The target was a zinc-ribbon domain-containing protein from a marine sediment metagenome, possibly a single domain of it.

Target sequence: MKCPECEKAGLKSTIYDPGGYFITAMCVQSFWDEDGKRHVHDGNWRTKSYSCSNGHRWSESWRPKCPTCGKGGERKIINHNAAPL

Starting binder, a nanobody (VHH) numbered sequentially along its chain: QVQLVESGGGSVQAGGSLRLSCAASGSISSYSMMGWFRQAPGKEREGVAALSSDQRTMYYANSVKGRFTVSLDNAKNTVYLQMNSLKPEDTALYYCAASYEPSYGAAFYDYWKYWGQGTQVTVSA

Predicted starting complex, target first:
Amino acid sequence: MKCPECEKAGLKSTIYDPGGYFITAMCVQSFWDEDGKRHVHDGNWRTKSYSCSNGHRWSESWRPKCPTCGKGGERKIINHNAAPL
Amino acid sequence: QVQLVESGGGSVQAGGSLRLSCAASGSISSYSMMGWFRQAPGKEREGVAALSSDQRTMYYANSVKGRFTVSLDNAKNTVYLQMNSLKPEDTALYYCAASYEPSYGAAFYDYWKYWGQGTQVTVSA
Repeated sequence: MKCPECEKAGLKSTIYDPGGYFITAMCVQSFWDEDGKRHVHDGNWRTKSYSCSNGHRWSESWRPKCPTCGKGGERKIINHNAAPL
Repeated sequence: QVQLVESGGGSVQAGGSLRLSCAASGSISSYSMMGWFRQAPGKEREGVAALSSDQRTMYYANSVKGRFTVSLDNAKNTVYLQMNSLKPEDTALYYCAASYEPSYGAAFYDYWKYWGQGTQVTVSA
């Protein structure tokens, strides 16, 4: 993993893993289909917030993928380099 | 003035449970996030668990996930931390905190504006 801002600027940096994550509180649907295959449709976003040795902050959000049908699996990056209010 | 007052700390043997409470003097709904931090002797303050005021988003440190649960009672302006399966490494001063920051930047302790005085939790082997 690389810091998005450092990569744009051609800088090297160390990335700090926060040791925890955010999760949304949506219902998870879990069932076995007519072929006996297990589905887990978990629409909850997990989000990890990272920092780097150059002081940049960002988050990565993702949804898990259903093991049978592949529903989910989205990823996105959120920038936090603006000063907090 | 908003004040946060923790209670429920104490001593317990490993494997035990405690429930921390944090009473807010103002309306919890005016904040984006409320939660719990802890600081053990000689260590930096770390985020433990947090919950958005609308209860749609929660945070747990990896070290406590599955053992601790954060919850809100909006009618009582109170946030709770249920701590189960306690371990000696959970020994720390536990702080209630509140933040207006709605983003996932609330993982960073300097985004939190309001703090309680702390309540001690001690877990013996």

All structures and all effects on binding described here were computational judgments of a predicted interface, and none was measured.

## Mutant 1: Tyr104 to Leu

The first mutant changed Tyr104 to Leu in the binder's CDR3 loop. The tyrosine lay against target Phe22, Thr47 and Ile78, and its backbone hydrogen-bonded to target Ser49. The edit was expected to reduce affinity, so the starting design remained the running best. No reliable binding pose emerged. Leucine is hydrophobic but shorter than tyrosine, and it may have been unable to span this patch.

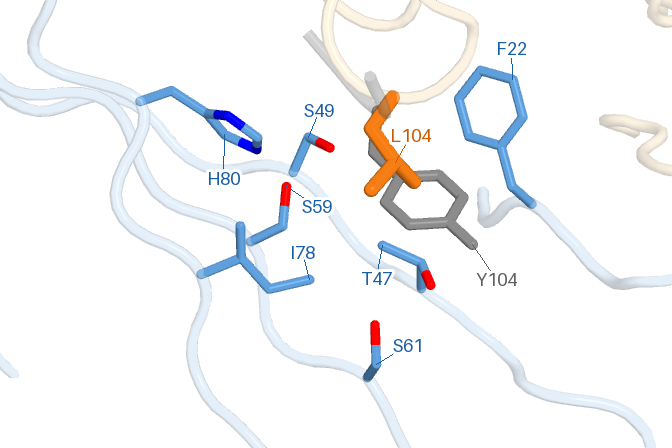
Tyr104 to Leu is shown near target Phe22, Thr47, Ser49 and Ile78, with the old side chain gray, the new one orange and target residues blue. Only one of the repeated predictions is pictured each time, with dashes for its possible hydrogen bonds; the text goes by what most predictions agree on, which may be fewer bonds.

## Mutant 2: Arg56 to Tyr

In CDR2, Arg56 formed a backbone-to-backbone hydrogen bond with target Ala25. Changing Arg56 to Tyr was predicted to be severely damaging, and the mutant could not be placed on the target with confidence. Tyrosine offers the same backbone groups as arginine, so the known contact did not explain the result.

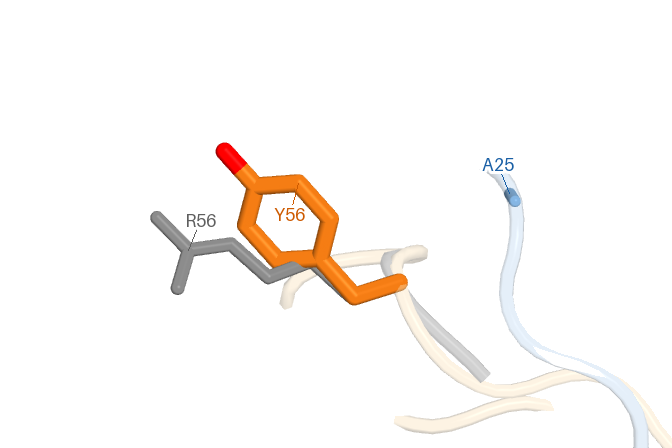
Arg56 to Tyr is shown beside target Ala25, with the mutant laid onto the earlier pose.

## Mutant 3: Arg56 to Lys, Ser103 to Ile

This mutant combined Arg56 to Lys, at the backbone link to target Ala25, with Ser103 to Ile, at a CDR3 position lacking any stable target contact. It ranked far lower than the running best, and its pose was uncertain. Lysine preserves the positive charge, whereas isoleucine adds branched hydrophobic bulk that might disturb a loop. This mutant alone could not separate the two effects.

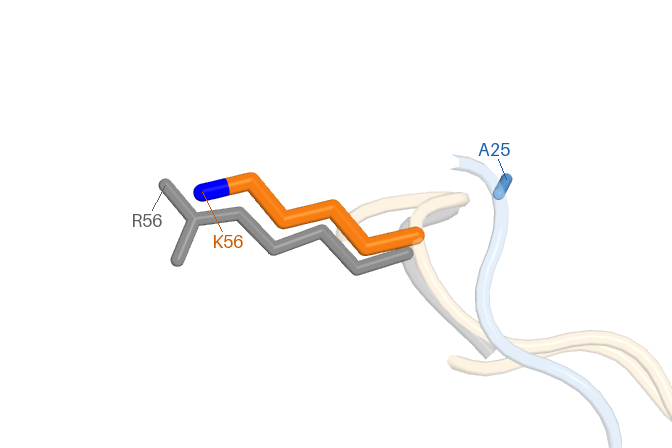
Arg56 to Lys is shown near target Ala25, superimposed on the earlier pose.

## Mutant 4: Tyr59 to Arg

The ring of binder Tyr59, in CDR2, rested along the target strand at Gly20, Tyr21 and Phe22. The calculation strongly disfavored Tyr59 to Arg and gave no dependable pose. Glycine leaves a strand's backbone exposed, and a flat ring can cover that surface well. A flexible, charged chain was probably a poor substitute.

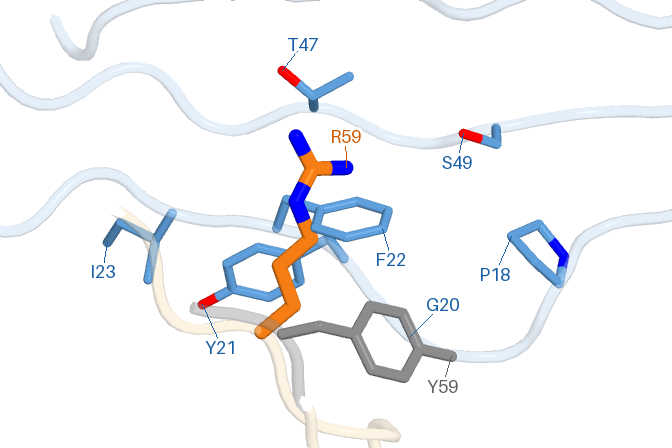
Tyr59 to Arg is shown near target Gly20, Tyr21 and Phe22, with the mutant laid onto the earlier pose.

## Mutant 5: Tyr59 to Asn

The same ring, covering target Gly20 to Phe22, was replaced by the edit Tyr59 to Asn. A large reduction in affinity was expected, and again the binder's placement was unresolved. Since a small neutral side chain fared badly too, the loss of aromatic surface was a likelier explanation than charge alone.

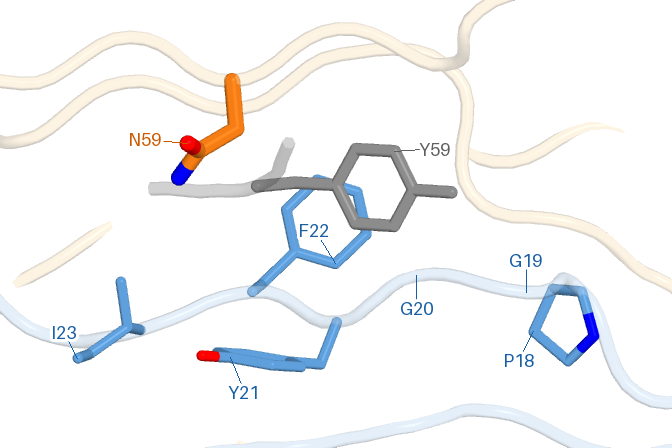
Tyr59 to Asn is shown beside the target segment from Pro18 to Ile23.

## Mutant 6: Met33 to Gly

Binder Met33, in CDR1, only grazed target Phe22. The mutant carrying Met33 to Gly ranked far lower and had no trustworthy pose. So faint a contact hardly accounted for this. Glycine removes the side chain and loosens the backbone, which may have deprived the neighboring binding loops of support.

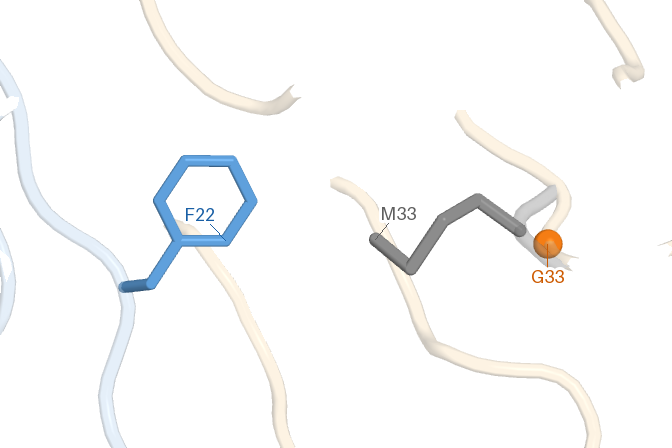
Met33 to Gly is shown near target Phe22, superimposed on the earlier pose.

## Mutant 7: Met58 to Phe

Met58, in CDR2, paired its backbone with that of target Ile23. The edit Met58 to Phe was predicted to be advantageous, and this mutant became the running best. The backbone hydrogen bond survived, and the new ring also settled against target Ala25. The gain probably came from adding nonpolar contact while leaving the pairing intact.

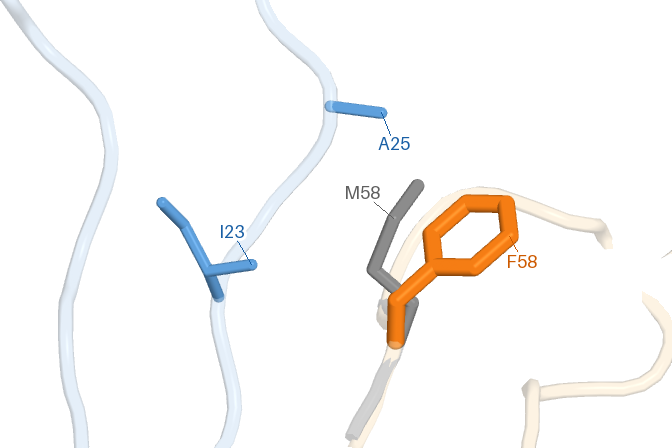
Met58 to Phe is shown with target Ile23 and Ala25.

## Mutant 8: Gly105 to Leu

In CDR3, Gly105 made only a glancing contact with target His80. Changing Gly105 to Leu was expected to enhance affinity greatly, and the edit joined Phe58 in the running best.

The leucine nestled against target Arg57 and His80. Its neighbors gained contacts too: binder Tyr104 with target Ser59, binder Ala106 with target Phe22, and binder Phe108 with target Pro18. Binder Met33 and Tyr111 lost their contacts with target Phe22 and Pro84, respectively. Even polar residues such as arginine and histidine offer surfaces for packing, and leucine probably filled a gap beside them while steadying the loop.

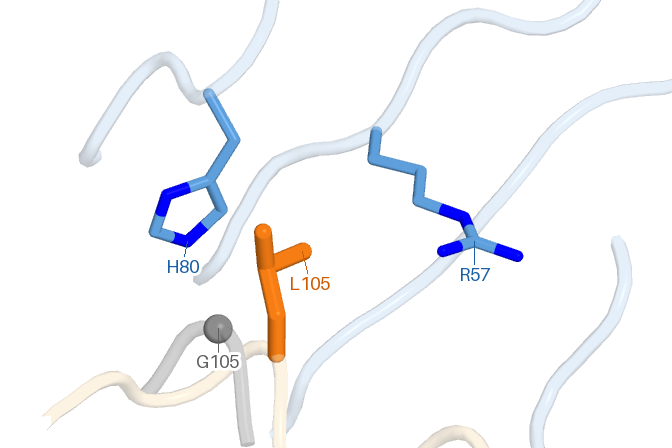
Gly105 to Leu is shown with target Arg57 and His80.

## Mutant 9: Ser103 to Arg, Phe108 to Leu

Two CDR3 edits came together, Ser103 to Arg and Phe108 to Leu. The serine brushed target Phe22 and His80, while the phenylalanine occupied a broad site made of target Tyr16, Pro18, Ser49, Tyr50, Ser51 and Arg57. The pair was strongly disfavored by the calculation.

Neither new residue held a lasting contact. Binder Tyr104 also left target Ser59 and Ile78, and binder Leu105 left target Arg57, although binder Met33 and Tyr111 picked up target Phe22 and Arg57, respectively. Removing the ring plausibly unseated the loop, but the new arginine could have contributed.

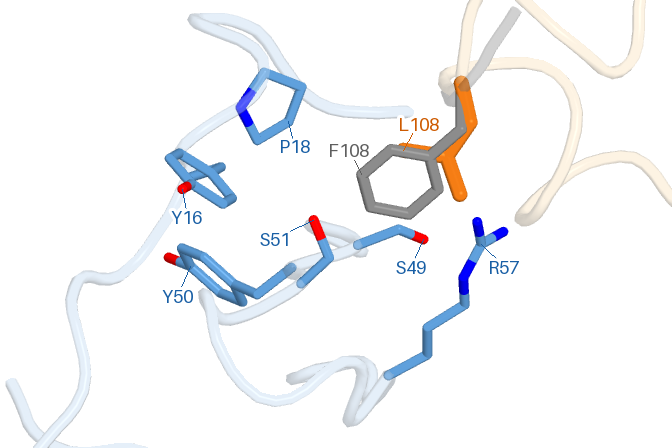
Phe108 to Leu is shown near target Tyr16, Pro18, Ser49, Tyr50, Ser51 and Arg57.

## Mutant 10: Phe108 to Leu, Asp110 to Phe

Here Phe108 to Leu was paired with Asp110 to Phe. Binder Phe108 filled the broad site around target Pro18 and Tyr50, and binder Asp110 formed a salt bridge with target Arg57. The combination was predicted to be very damaging, and no convincing pose was found. It removed both a ring and a charge partner from around target Arg57, and either loss might have been responsible.

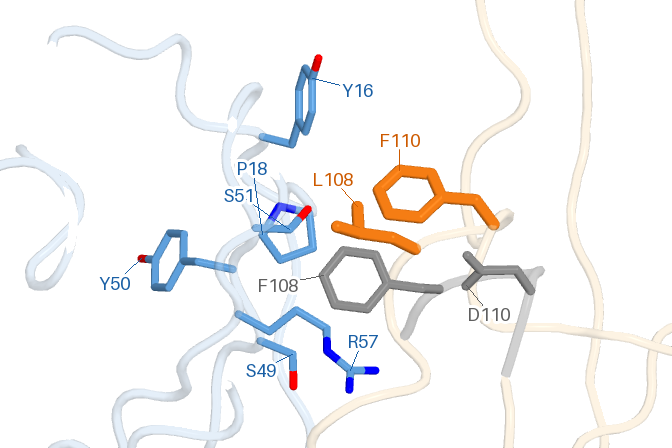
Phe108 to Leu and Asp110 to Phe are shown near target Pro18, Tyr50 and Arg57.

## Mutant 11: Tyr31 to Ile

Tyr31, in CDR1, had no consistent contact with the target. With Tyr31 to Ile, the binder ranked far below the running best. Isoleucine made no steady contact either, but framework contacts disappeared: the backbone bond from binder Tyr60 to target Tyr21, and the packing of binder Asn62 and Lys65 against target Gly19 and Tyr21. The effect seemed indirect, perhaps arising from a shift in how the binder sat.

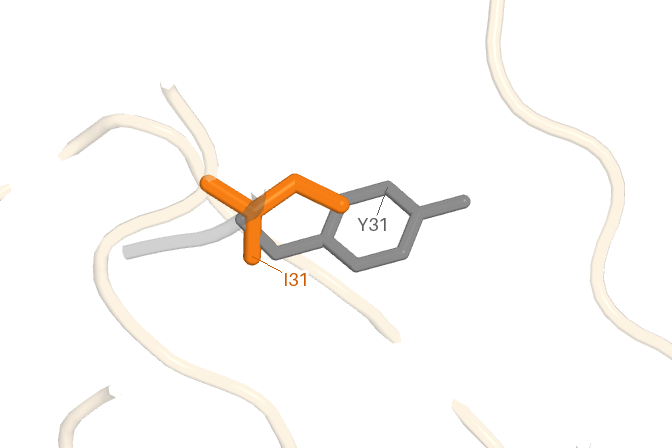
Tyr31 to Ile is shown, with no target residue close enough to draw.

## Mutant 12: Phe58 to Met, Leu105 to Phe

This mutant carried Phe58 to Met and Leu105 to Phe. Binder Phe58 had bonded to the backbone of target Ile23 and touched Ala25, while binder Leu105 lay against target Arg57 and His80. Predicted affinity fell sharply.

Methionine kept the backbone bond but lost target Ala25. Phe105 retained the leucine's partners, while binder Tyr104 slipped off target Ser59. Undoing the edit from mutant 7 probably explained part of the drop, with the share due to Phe105 unresolved.

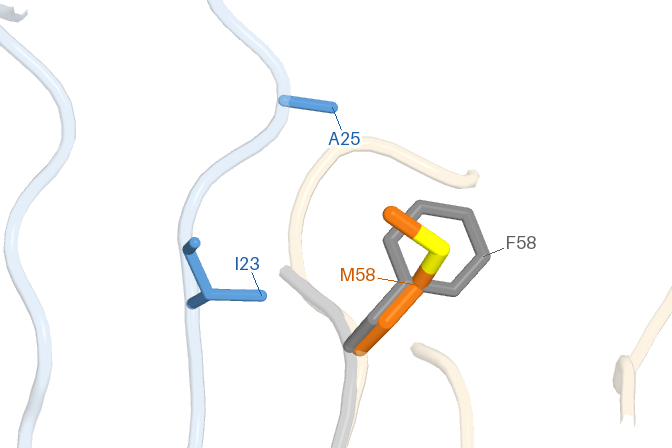
Phe58 to Met is shown with target Ile23 and Ala25.

## Mutant 13: Arg56 to His, Leu105 to Phe

Arg56 to His, at the backbone link to target Ala25, was tried with Leu105 to Phe, at the site beside target Arg57 and His80. The calculation disfavored this mutant. Both new residues kept the same partners as the old ones, so the contacts neither explained the decline nor singled out an edit.

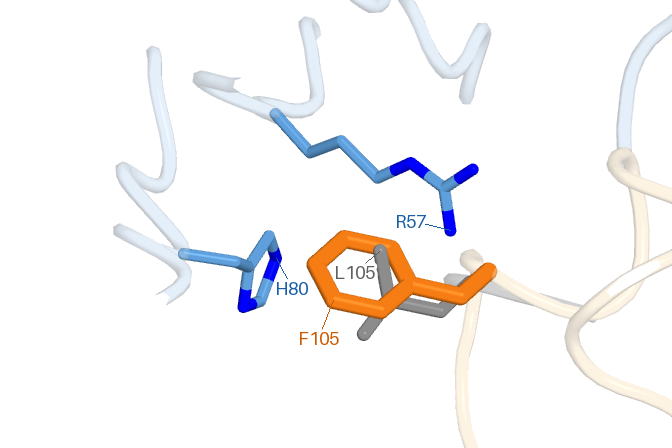
Leu105 to Phe is shown with target Arg57 and His80.

## Mutant 14: Pro102 to Phe, Tyr111 to Phe

The edits Pro102 to Phe and Tyr111 to Phe changed CDR3 residues that had no persistent target contact in the running best. Together they were expected to enhance affinity, and both were carried forward into a new running best.

Neither phenylalanine engaged the target steadily, and binder Tyr104 lost its contact with target Ser59, so the contacts gave no reason for the gain. Releasing proline's backbone constraint or removing the tyrosine hydroxyl may have helped the loop settle, but neither edit was tested alone.

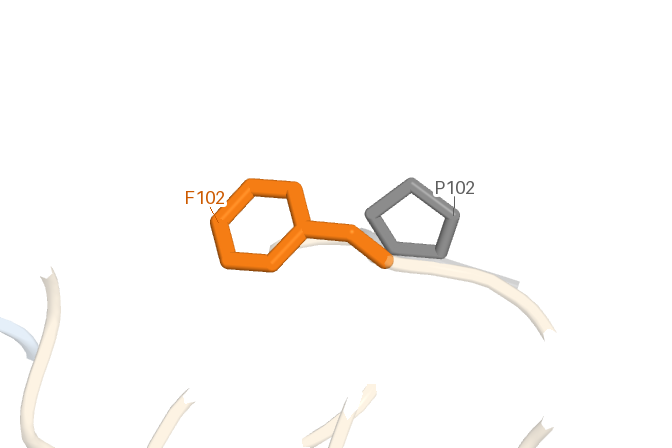
Pro102 to Phe is shown, with no target residue near enough to appear.

## Mutant 15: Leu105 to Tyr, Asp110 to Glu

Binder Leu105 touched target Arg57 and His80, and binder Asp110 made the salt bridge to that same arginine. The mutant combining Leu105 to Tyr and Asp110 to Glu ranked lower.

Tyrosine kept the leucine's contacts and also reached target Leu85. Glutamate, however, formed no stable contact, and binder Phe108 lost its packing against target Arg57. The longer acid may have misplaced the charge, or the larger ring may have disturbed the arginine.

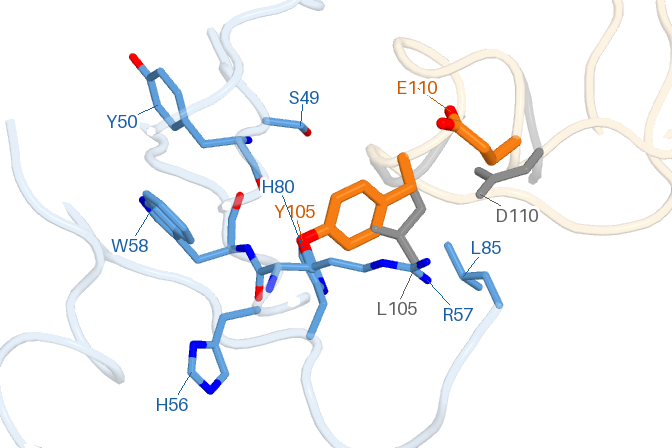
Leu105 to Tyr and Asp110 to Glu are shown near target Arg57, His80 and Leu85.

## Mutant 16: Arg56 to Lys

Arg56 to Lys was now made alone, at the residue whose backbone bonded to target Ala25. It was predicted to be tolerated, ranking about level with the running best, which stayed unchanged. Lysine preserved both the bond and the positive charge. This cast suspicion on Ser103 to Ile in mutant 3, although the binder had changed elsewhere since then.

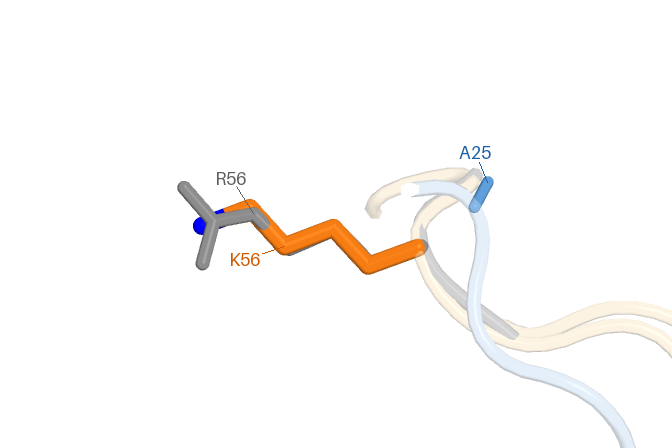
Arg56 to Lys is shown beside target Ala25.

## Mutant 17: Tyr59 to Ser

Binder Tyr59 still covered target Gly20, Tyr21 and Phe22 when the edit Tyr59 to Ser was made. This was expected to reduce affinity substantially. The binder adopted a different pose, with the serine against target Thr24. Taken with the arginine and asparagine mutants, the result suggested that the ring helped fix the binder's position along the strand.

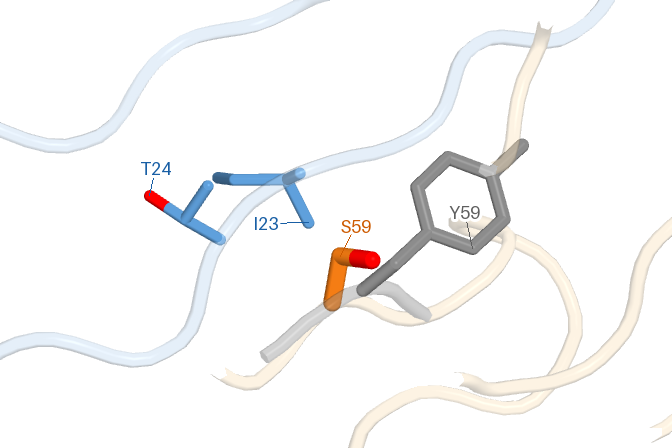
Tyr59 to Ser is shown near target Ile23 and Thr24, with the old binder laid onto the new pose.

## Mutant 18: Tyr104 to Arg, Phe108 to Tyr

This mutant combined Tyr104 to Arg with Phe108 to Tyr. Binder Tyr104 touched target Phe22, Thr47 and Ile78 and bonded through its backbone to Ser49, while binder Phe108 filled the site around target Tyr16, Pro18 and Tyr50. The edits were jointly predicted to be damaging.

Arg104 added a hydrogen bond to target Thr47 and kept the other contacts except Ile78. Tyr108 hydrogen-bonded to the backbone of target Tyr50 and Ser51, but its packing shrank to Pro18 and Arg57. Binder Ala107 also lost target Pro18. The new polar bonds apparently did not repay the lost packing, though neither edit could be blamed individually.

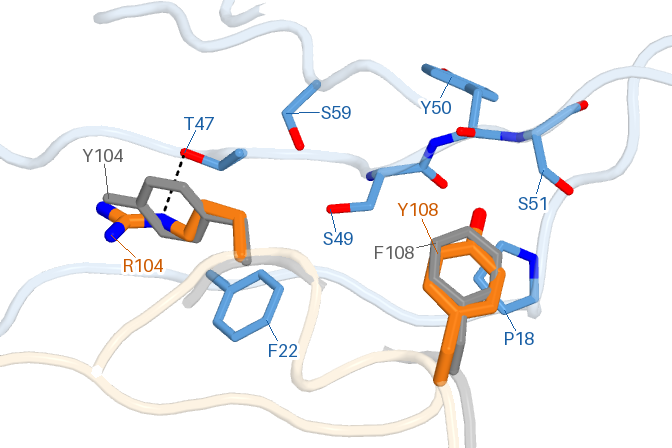
Tyr104 to Arg and Phe108 to Tyr are shown near target Pro18, Phe22, Thr47, Tyr50 and Ser51.

## Mutant 19: Leu105 to Phe

Leu105 to Phe was made by itself, replacing the side chain that lay against target Arg57 and His80. The mutant ranked lower than the running best.

The ring kept those partners and added target Ser49 and Trp58, but binder Ala106 lost target Phe22 and binder Phe108 lost target Tyr16. A larger residue thus seemed to gain contacts at its neighbors' expense. That reading was consistent with mutants 12, 13 and 15, which also placed a ring here.

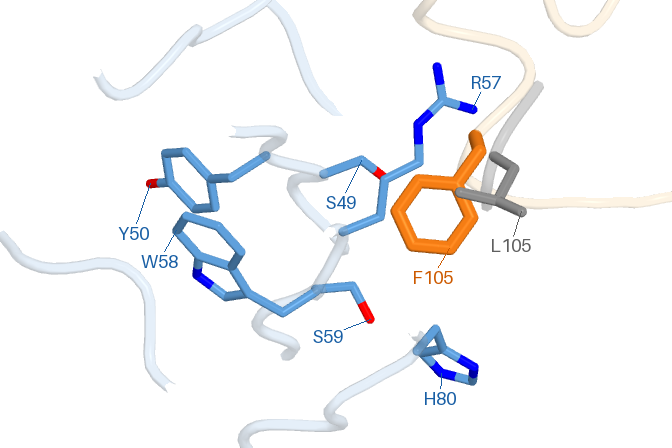
Leu105 to Phe is shown with target Ser49, Arg57, Trp58 and His80.

## The final design

The overall best was mutant 14, which carried Met58 to Phe, Pro102 to Phe, Gly105 to Leu and Tyr111 to Phe. It ranked far higher than the starting design, and its interface was predicted with confidence.

Final sequence: QVQLVESGGGSVQAGGSLRLSCAASGSISSYSMMGWFRQAPGKEREGVAALSSDQRTFYYANSVKGRFTVSLDNAKNTVYLQMNSLKPEDTALYYCAASYEFSYLAAFYDFWKYWGQGTQVTVSA

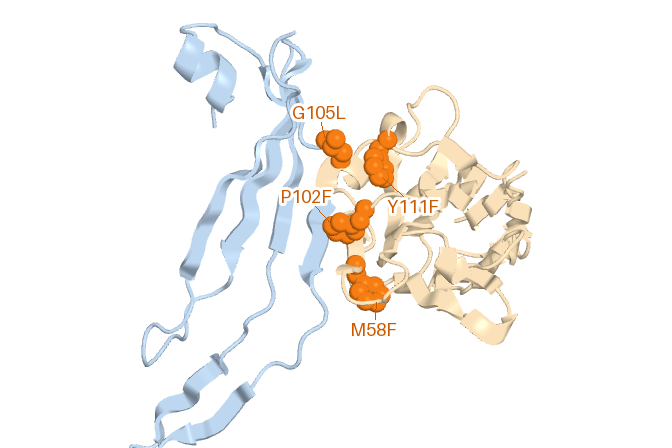
The whole final complex is shown with the target pale blue, the binder pale orange and the side chains that differ from the start as orange spheres.

The predictions favored a binder that paired with the target like an extra strand, with the backbones of binder Arg56, Phe58, Tyr60 and Asn62 bonded to target Ala25, Ile23, Tyr21 and Gly19, respectively. Binder Thr57 and Lys65 added contacts with target Phe22 and Tyr21. Along this stretch, the preferred side chains were a ring at binder position 58 against target Ala25, tyrosine at 59 over target Gly20 to Phe22, and arginine or lysine at 56.

In CDR3, they favored tyrosine at 104 across target Phe22, Thr47 and Ile78, and a medium-sized aliphatic leucine at 105 against target Arg57 and His80. The best design also kept phenylalanine at 108 in the site around target Pro18 and Tyr50, and a short acid at 110 facing target Arg57, although those positions were changed only in paired edits.

The calculations argued against removing the rings at binder positions 59 and 104, placing a ring at 105 or tyrosine at 56, and trading broad packing for extra hydrogen bonds. They also urged caution at binder Tyr31 and Met33, where edits were predicted to be very damaging despite little or no direct contact with the target.